A phenylalanine at the end of a lysine-rich loop was the landmark of this site on the target, a DUF493 domain-containing protein from Campylobacterales. The site also took in neighbouring strands and a helix, and the binder was a helical minibinder of 91 residues. All structures and effects on binding described here were computed, so they are plausible guesses and not measurements.

Target sequence: MVDLNKEKLKLDYPCSWVYKIVILQDDNAKKIVKDVLGGRTHTLKASKTSKKGKFASFNIDLIVHNDEDRTYLYEILGKHSQIKMVL

Starting binder: MSREEQLDKVIKDFAKKVHGYGDPVTSDKAKKQLRKILKDFVKRLRKIEGMEKHDKEIKEFEKNFKLYIKGKKSRDEMENDLLEFVDEIED

Predicted structure:
Amino acid sequence: MVDLNKEKLKLDYPCSWVYKIVILQDDNAKKIVKDVLGGRTHTLKASKTSKKGKFASFNIDLIVHNDEDRTYLYEILGKHSQIKMVL
Amino acid sequence: MSREEQLDKVIKDFAKKVHGYGDPVTSDKAKKQLRKILKDFVKRLRKIEGMEKHDKEIKEFEKNFKLYIKGKKSRDEMENDLLEFVDEIED
């Protein structure tokens, strides 16, 4: 677990948080996000396709309840084999 | 570990280390931390065989990330710069 107490903004929970995920352009973002988040309420919106067209990014907007919840969501998104990175 | 696996790990480690920094970056301590993270990222990239052909792309990313550190780029802009950088170096 990354130590998230260093020099971070204090957040007033519960609050909106946006994760940006990067996947291969041809992969199904909705299916990948459902695999990770299940029934957790969120919005999923396409963001950018890279110039060479290999990757696409998507923004996942959801309500986070505390630092542990936010950090856990980052971790489980990052563990999915089809998610290249979480920003 | 293969070159592809090394590159993937270096990129993912960088993304994880920069997660949770502000928009904009305002504290001098956060700026100092981000400069170290950037320096280590570039150092690790340059140790991977074949990365010398991407020296121009590495230098351009460094320049762009320093603008984020300075508060002259938003976090979303920095994230897009990283996406483009990864696309450029993963041939």

In the starting model, the binder's fourth helix lay across target Lys20, Val22, Phe55 and Met85 and along the loop from Ser50 to Lys54. Its first helix met target Tyr74 and Lys84. Each step edited the baseline, meaning the best binder so far, and was compared with it.

The variant with asparagine in place of Leu83 and glutamate in place of Asp87 was predicted to bind worse. Leu83 had rested against target Val22, Lys48, Ser50 and Phe55, whereas asparagine kept only Val22. Glu87 added hydrogen bonds to the target backbone at Gly53 and Lys54, but these may not have made up for the lost nonpolar packing. Neither edit was kept.

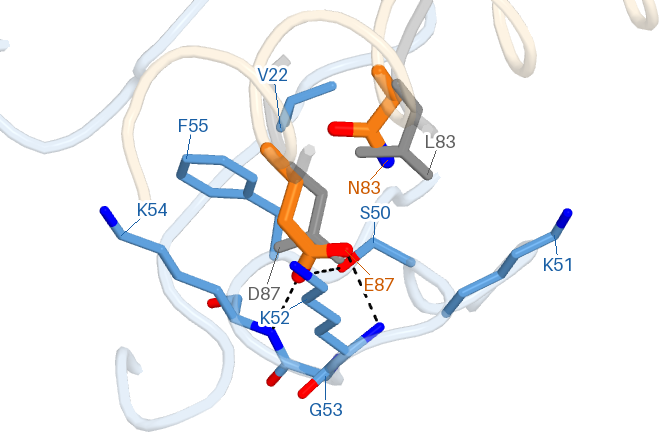
Asn83 and Glu87 by target Val22, Ser50 and Phe55, with old side chains gray, new ones orange and target residues blue. In every panel, a dashed line is a polar contact in that particular model; only those that persist from model to model count as bonds in the text.

With proline in place of Val18 and lysine in place of Gln33, the binder was expected to bind more readily, and this became the baseline. Position 18 made no lasting target contact either way, and Lys33 only grazed target Glu7. Proline may have stiffened its loop, but the contacts left the gain unexplained.

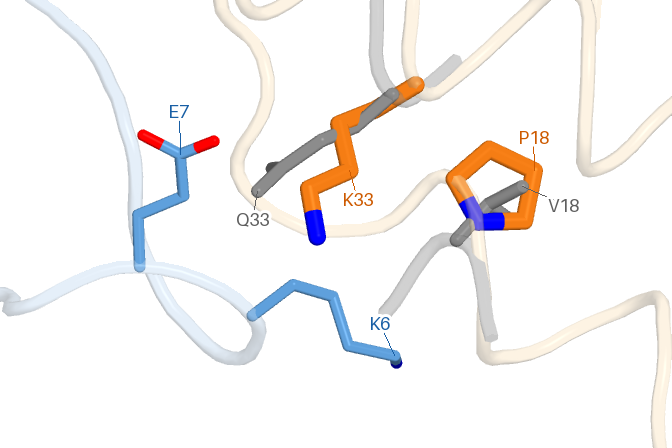
Lys33 and Pro18 shown with target Lys6 and Glu7.

Introducing phenylalanine in place of Glu79 and glutamine in place of Glu90 weakened predicted binding. Phe79 still lay against target Lys20 and Leu87 but could not form the salt bridge to Lys20. Gln90 gave up a salt bridge to target Lys84 for a hydrogen bond to Lys54. Removing acids from so basic a surface was the likely cost, and the baseline stood.

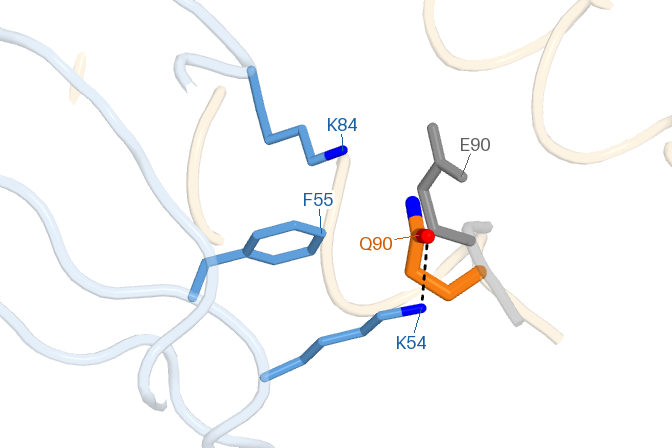
Gln90 with target Lys54, Phe55 and Lys84.

Modelled binding with methionine in place of Glu79 and alanine in place of Asp91 trailed the baseline, so both edits were dropped. Position 91 hardly reached the target in either form. Met79, like phenylalanine, preserved the packing and lost the salt bridge to target Lys20, suggesting that charge mattered here, even though binder Asp76 now paired with that lysine.

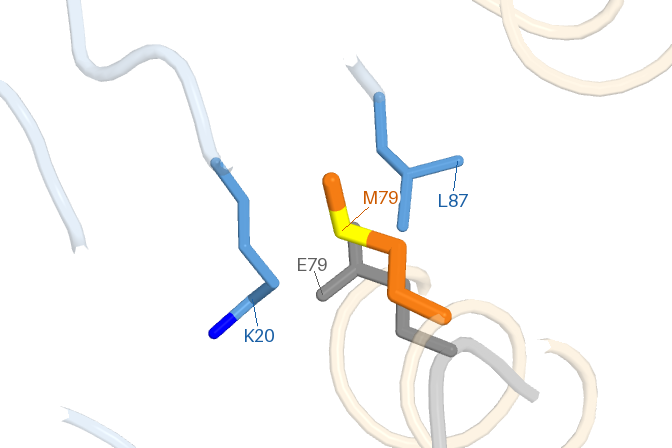
Met79 beside target Lys20 and Leu87.

The variant with glycine in place of His19 and serine in place of Glu90 probably bound about equally, by prediction, and was not adopted. It lost the histidine's hydrogen bond and packing with target Tyr74, and the glutamate's salt bridge to target Lys84. The pose shifted, however, and new hydrogen bonds from binder Lys12 to the target backbone at Gly78 and His80 may have compensated.

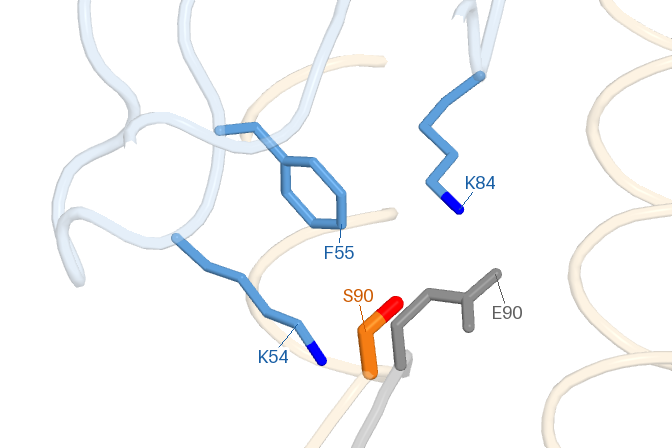
Ser90 with target Lys54, Phe55 and Lys84.

Given tyrosine in place of Leu82 and aspartate in place of Glu84, the binder was predicted to bind more readily, and both edits were carried forward. Leu82 had touched target Met85 and Leu87. Tyr82 packed against Val22, Lys84 and Met85 and hydrogen-bonded to the Lys84 backbone, a plausible benefit of a ring with a polar tip. Asp84 retained the bond to the backbone of target Lys51. The pose also moved, bringing binder Lys12 to the backbone of target Gly78 and His80, so neither edit could take sole credit.

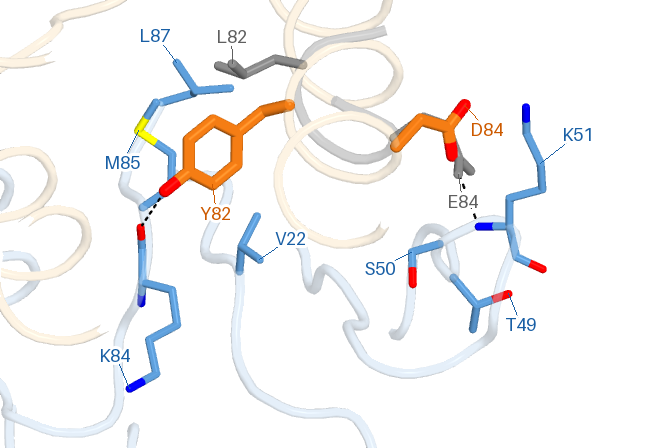
Tyr82 and Asp84 with target Val22, Lys51, Lys84 and Met85.

When methionine went in place of Arg75 and glutamate in place of Asp87, computed binding weakened. Arg75 had hydrogen-bonded to the target backbone at Val18 and Leu87 while lying along Lys20 and Leu87. Methionine, which has no side-chain donor, kept only the Leu87 packing. That loss presumably outweighed the longer reach of Glu87 along the target loop, and the baseline stayed.

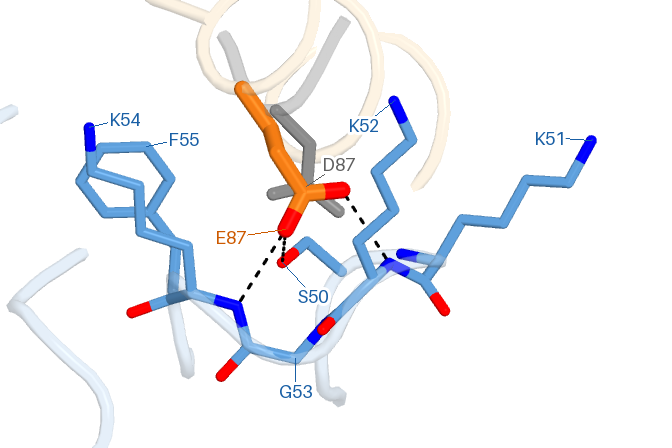
Glu87 along the target stretch from Ser50 to Phe55.

Predicted binding with glutamate in place of Asp87 and alanine in place of Glu90 fell far behind the baseline. Glu87 again added bonds to the backbone of target Gly53 and Lys54. In this baseline Glu90 packed against target Lys54 and Phe55 and formed a salt bridge with Lys54, while alanine scarcely reached that lysine. Losing this support seemed the likelier cause, and the pair was discarded.

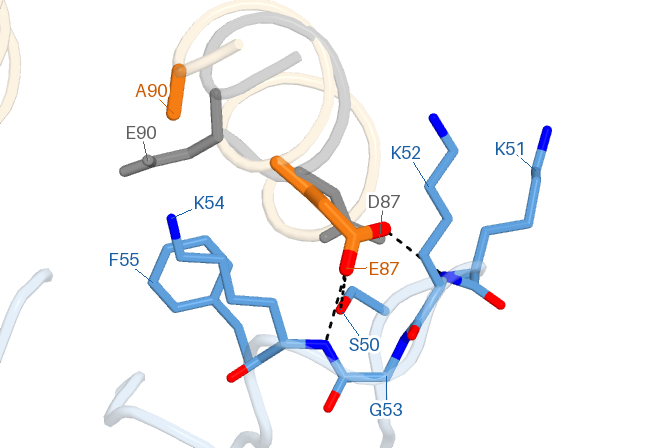
Glu87 and Ala90 by target Ser50, Lys52, Lys54 and Phe55.

The variant with asparagine in place of Lys12, tyrosine in place of Ala15, tryptophan in place of Arg75 and aspartate in place of Asn80 was expected to bind far worse. Asn12 lost the lysine's bonds to the target backbone at Gly78, His80 and Ile83, and Trp75 made no stable contact. In the shifted pose, Tyr15 met target Met85 and Asp80 formed a salt bridge with target Lys48, apparently too little in return. None was kept.

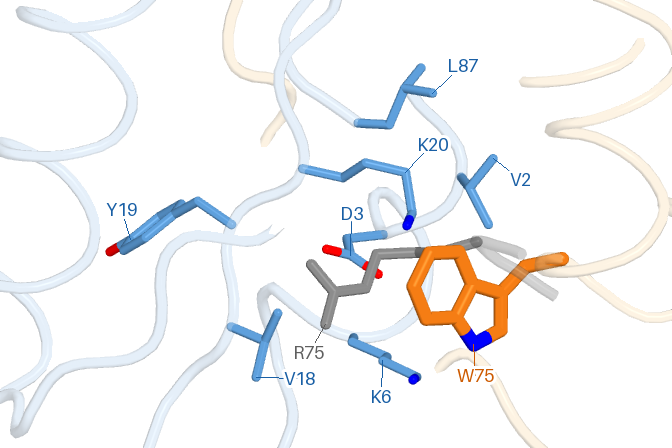
Trp75 shown with target Val18, Tyr19, Lys20 and Leu87.

With valine in place of Tyr21, histidine in place of both Thr26 and Leu83, and glutamine in place of Glu90, the binder bound far less readily in the model. Val21 lost a main-chain bond to target Tyr74 and touched Leu87 instead, and His26 was out of contact. His83 put a polar ring into much the same spot as leucine, and Gln90 lost the salt bridge to target Lys54. The blame could not be apportioned, and the set was rejected.

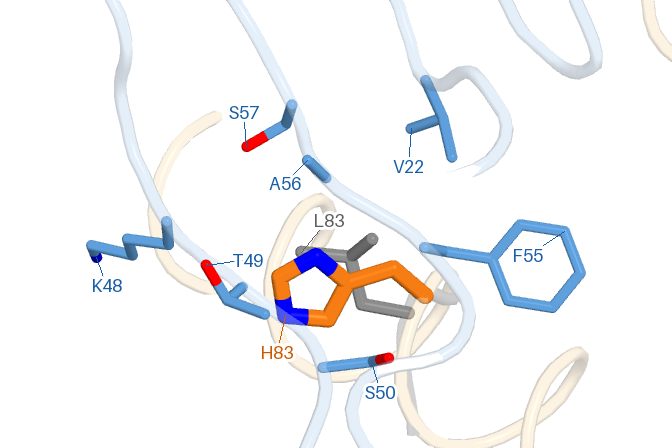
His83 among target Val22, Lys48, Thr49, Ser50 and Phe55.

Putting tryptophan in place of Arg75, methionine in place of Asn80, alanine in place of Val86 and phenylalanine in place of Glu90 weakened predicted binding. The pose shifted, and the new residues still touched target Leu87, Lys48 or Phe55. Gone were the arginine's backbone bonds, the asparagine's bond to target Lys48 and the salt bridge to target Lys54. Nonpolar contact seemed a poor substitute, and the baseline held.

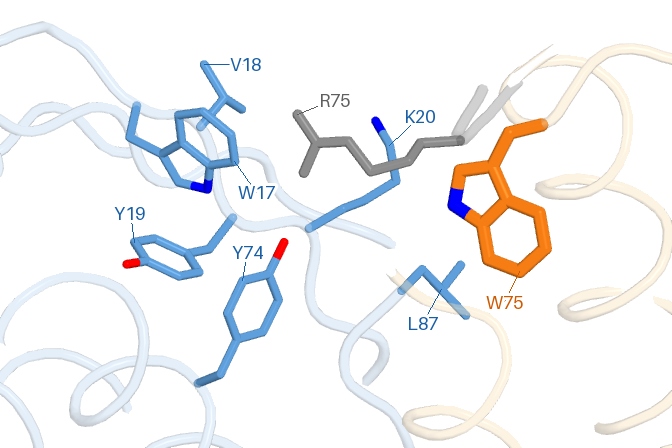
Trp75 with target Val18, Lys20, Tyr74 and Leu87.

Computed binding with lysine in place of Thr26 and glutamate in place of Asp87 resembled that of the baseline, which was retained. Thr26 had only brushed target Glu7 to Leu9, and lysine made no regular contact. Glu87 made its extra loop bonds, but the pose moved and binder Lys12 lost its bonds to target Gly78 and His80. This hinted that the companion edits contributed to the earlier declines with Glu87.

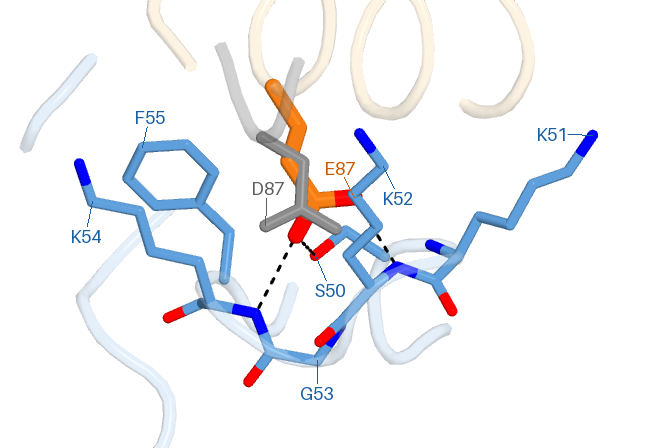
Glu87 beside target Ser50, Lys52, Gly53, Lys54 and Phe55.

The variant with glutamate in place of Ala15 and alanine in place of Pro24 was predicted to bind far worse and was set aside. Position 15 moved from target Lys84 to Met85, and Ala24 lost the proline's packing on target Leu9. As the pose shifted, binder Asp8 and Ile11 also lost their contacts with target Lys84. A larger side chain at 15 may have displaced the first helix, though the loop edit could also have been responsible.

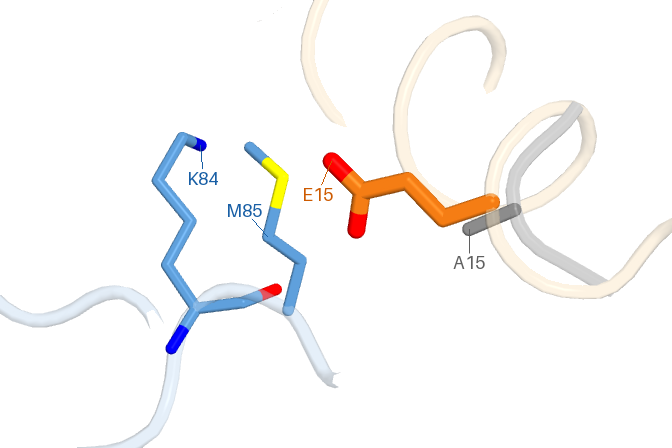
Glu15 with target Lys84 and Met85, the old binder laid onto the new pose.

Carrying asparagine in place of Lys66, isoleucine in place of Leu83, and aspartate in place of both Glu88 and Glu90, the binder was expected to bind more readily and became the baseline. Ile83 exchanged target Val22 for Thr49 while keeping Lys48, Ser50, Phe55 and Ala56. Asp90 preserved the salt bridge to target Lys54, Asp88 lost one to Lys52, and position 66 stayed clear of the target. Binder Tyr21 gained a hydrogen bond to target Glu75. A subtly better fit was plausible, but no edit was tested alone.

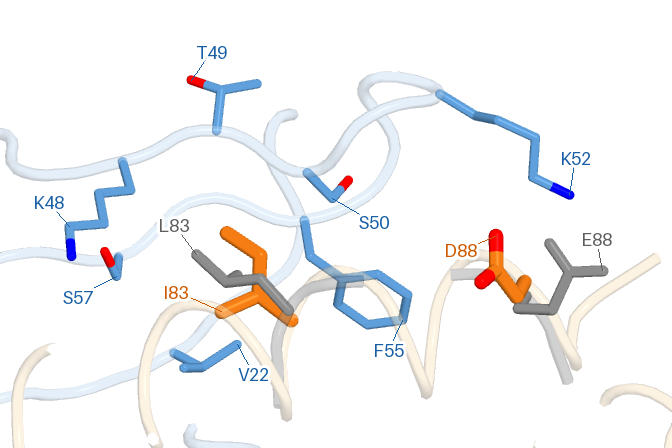
Ile83 and Asp88 with target Lys48, Thr49, Ser50, Lys52 and Phe55.

Once tyrosine was in place of Arg75 and phenylalanine in place of Ile83, modelled binding weakened, and both were dropped. Arg75 had bonded to target Tyr74 and the backbone of Val18 and Leu87, while tyrosine made no persistent contact. Phe83 extended its packing to target Val22 and Ser57, but the pose shifted. The missing arginine was the likelier explanation, with crowding at 83 also possible.

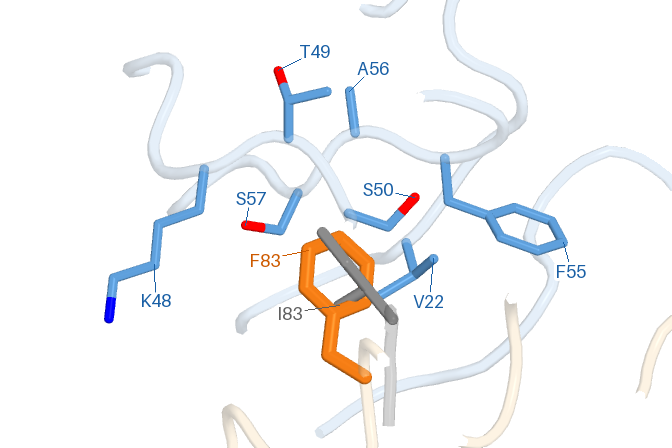
Phe83 among target Val22, Lys48, Phe55 and Ser57.

Predicted binding with phenylalanine in place of Tyr21, glutamate in place of Asp76, proline in place of Asn80 and alanine in place of Asp90 lagged far behind the baseline. Tyr21 had lain against target Thr71, Tyr74 and Glu75, hydrogen-bonding to the last, whereas Phe21 only grazed target Asn5 in the shifted pose. Glu76 and Ala90 lost the salt bridges to target Lys20 and Lys54, respectively. Pro80 still touched target Lys48 but may have distorted the helix. None was adopted.

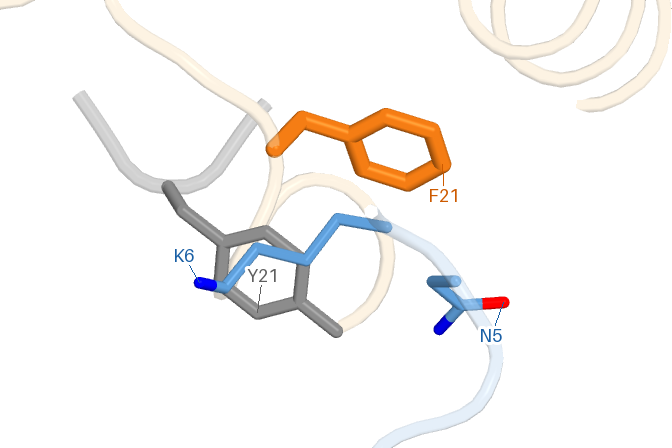
Phe21 with target Asn5 and Lys6, the old binder laid onto the new pose.

The best design overall carried Pro18, Lys33, Asn66, Tyr82, Ile83, Asp84, Asp88 and Asp90. It was predicted to bind far better than the starting binder, with a confidently modelled interface.

Final binder: MSREEQLDKVIKDFAKKPHGYGDPVTSDKAKKKLRKILKDFVKRLRKIEGMEKHDKEIKEFEKNFNLYIKGKKSRDEMENDYIDFVDDIDD

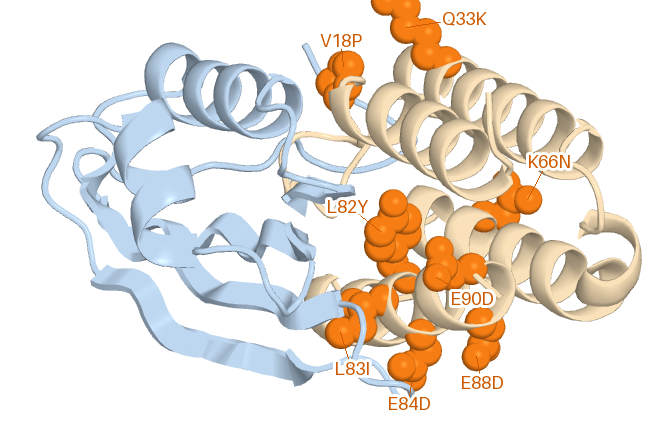
The whole final complex, with the target pale blue, the binder pale orange and side chains that differ from the start as orange spheres.

Because edits always came in groups, the preferences at single positions remained inferences. The predictions favored a fourth helix with an aliphatic residue at binder position 83 against target Phe55, and tyrosine at 82 reaching target Met85 and the Lys84 backbone. They favored acids around this core, with Glu79 and Asp76 facing target Lys20 and Asp90 facing Lys54, although serine at 90 was tolerated in an earlier pose. Aspartate sufficed at 87 to hydrogen-bond to the target loop.

The predictions also favored donors for the target's exposed backbone, namely binder Arg75 for target Val18 and Leu87, and binder Lys12 for target Gly78, His80 and Ile83. The best model kept a small residue at binder position 15, proline at 24, and tyrosine at 21 against the target helix. They argued against replacing Arg75 or Glu79 with nonpolar or aromatic residues, putting a polar residue or phenylalanine at 83, or cutting position 90 back to alanine.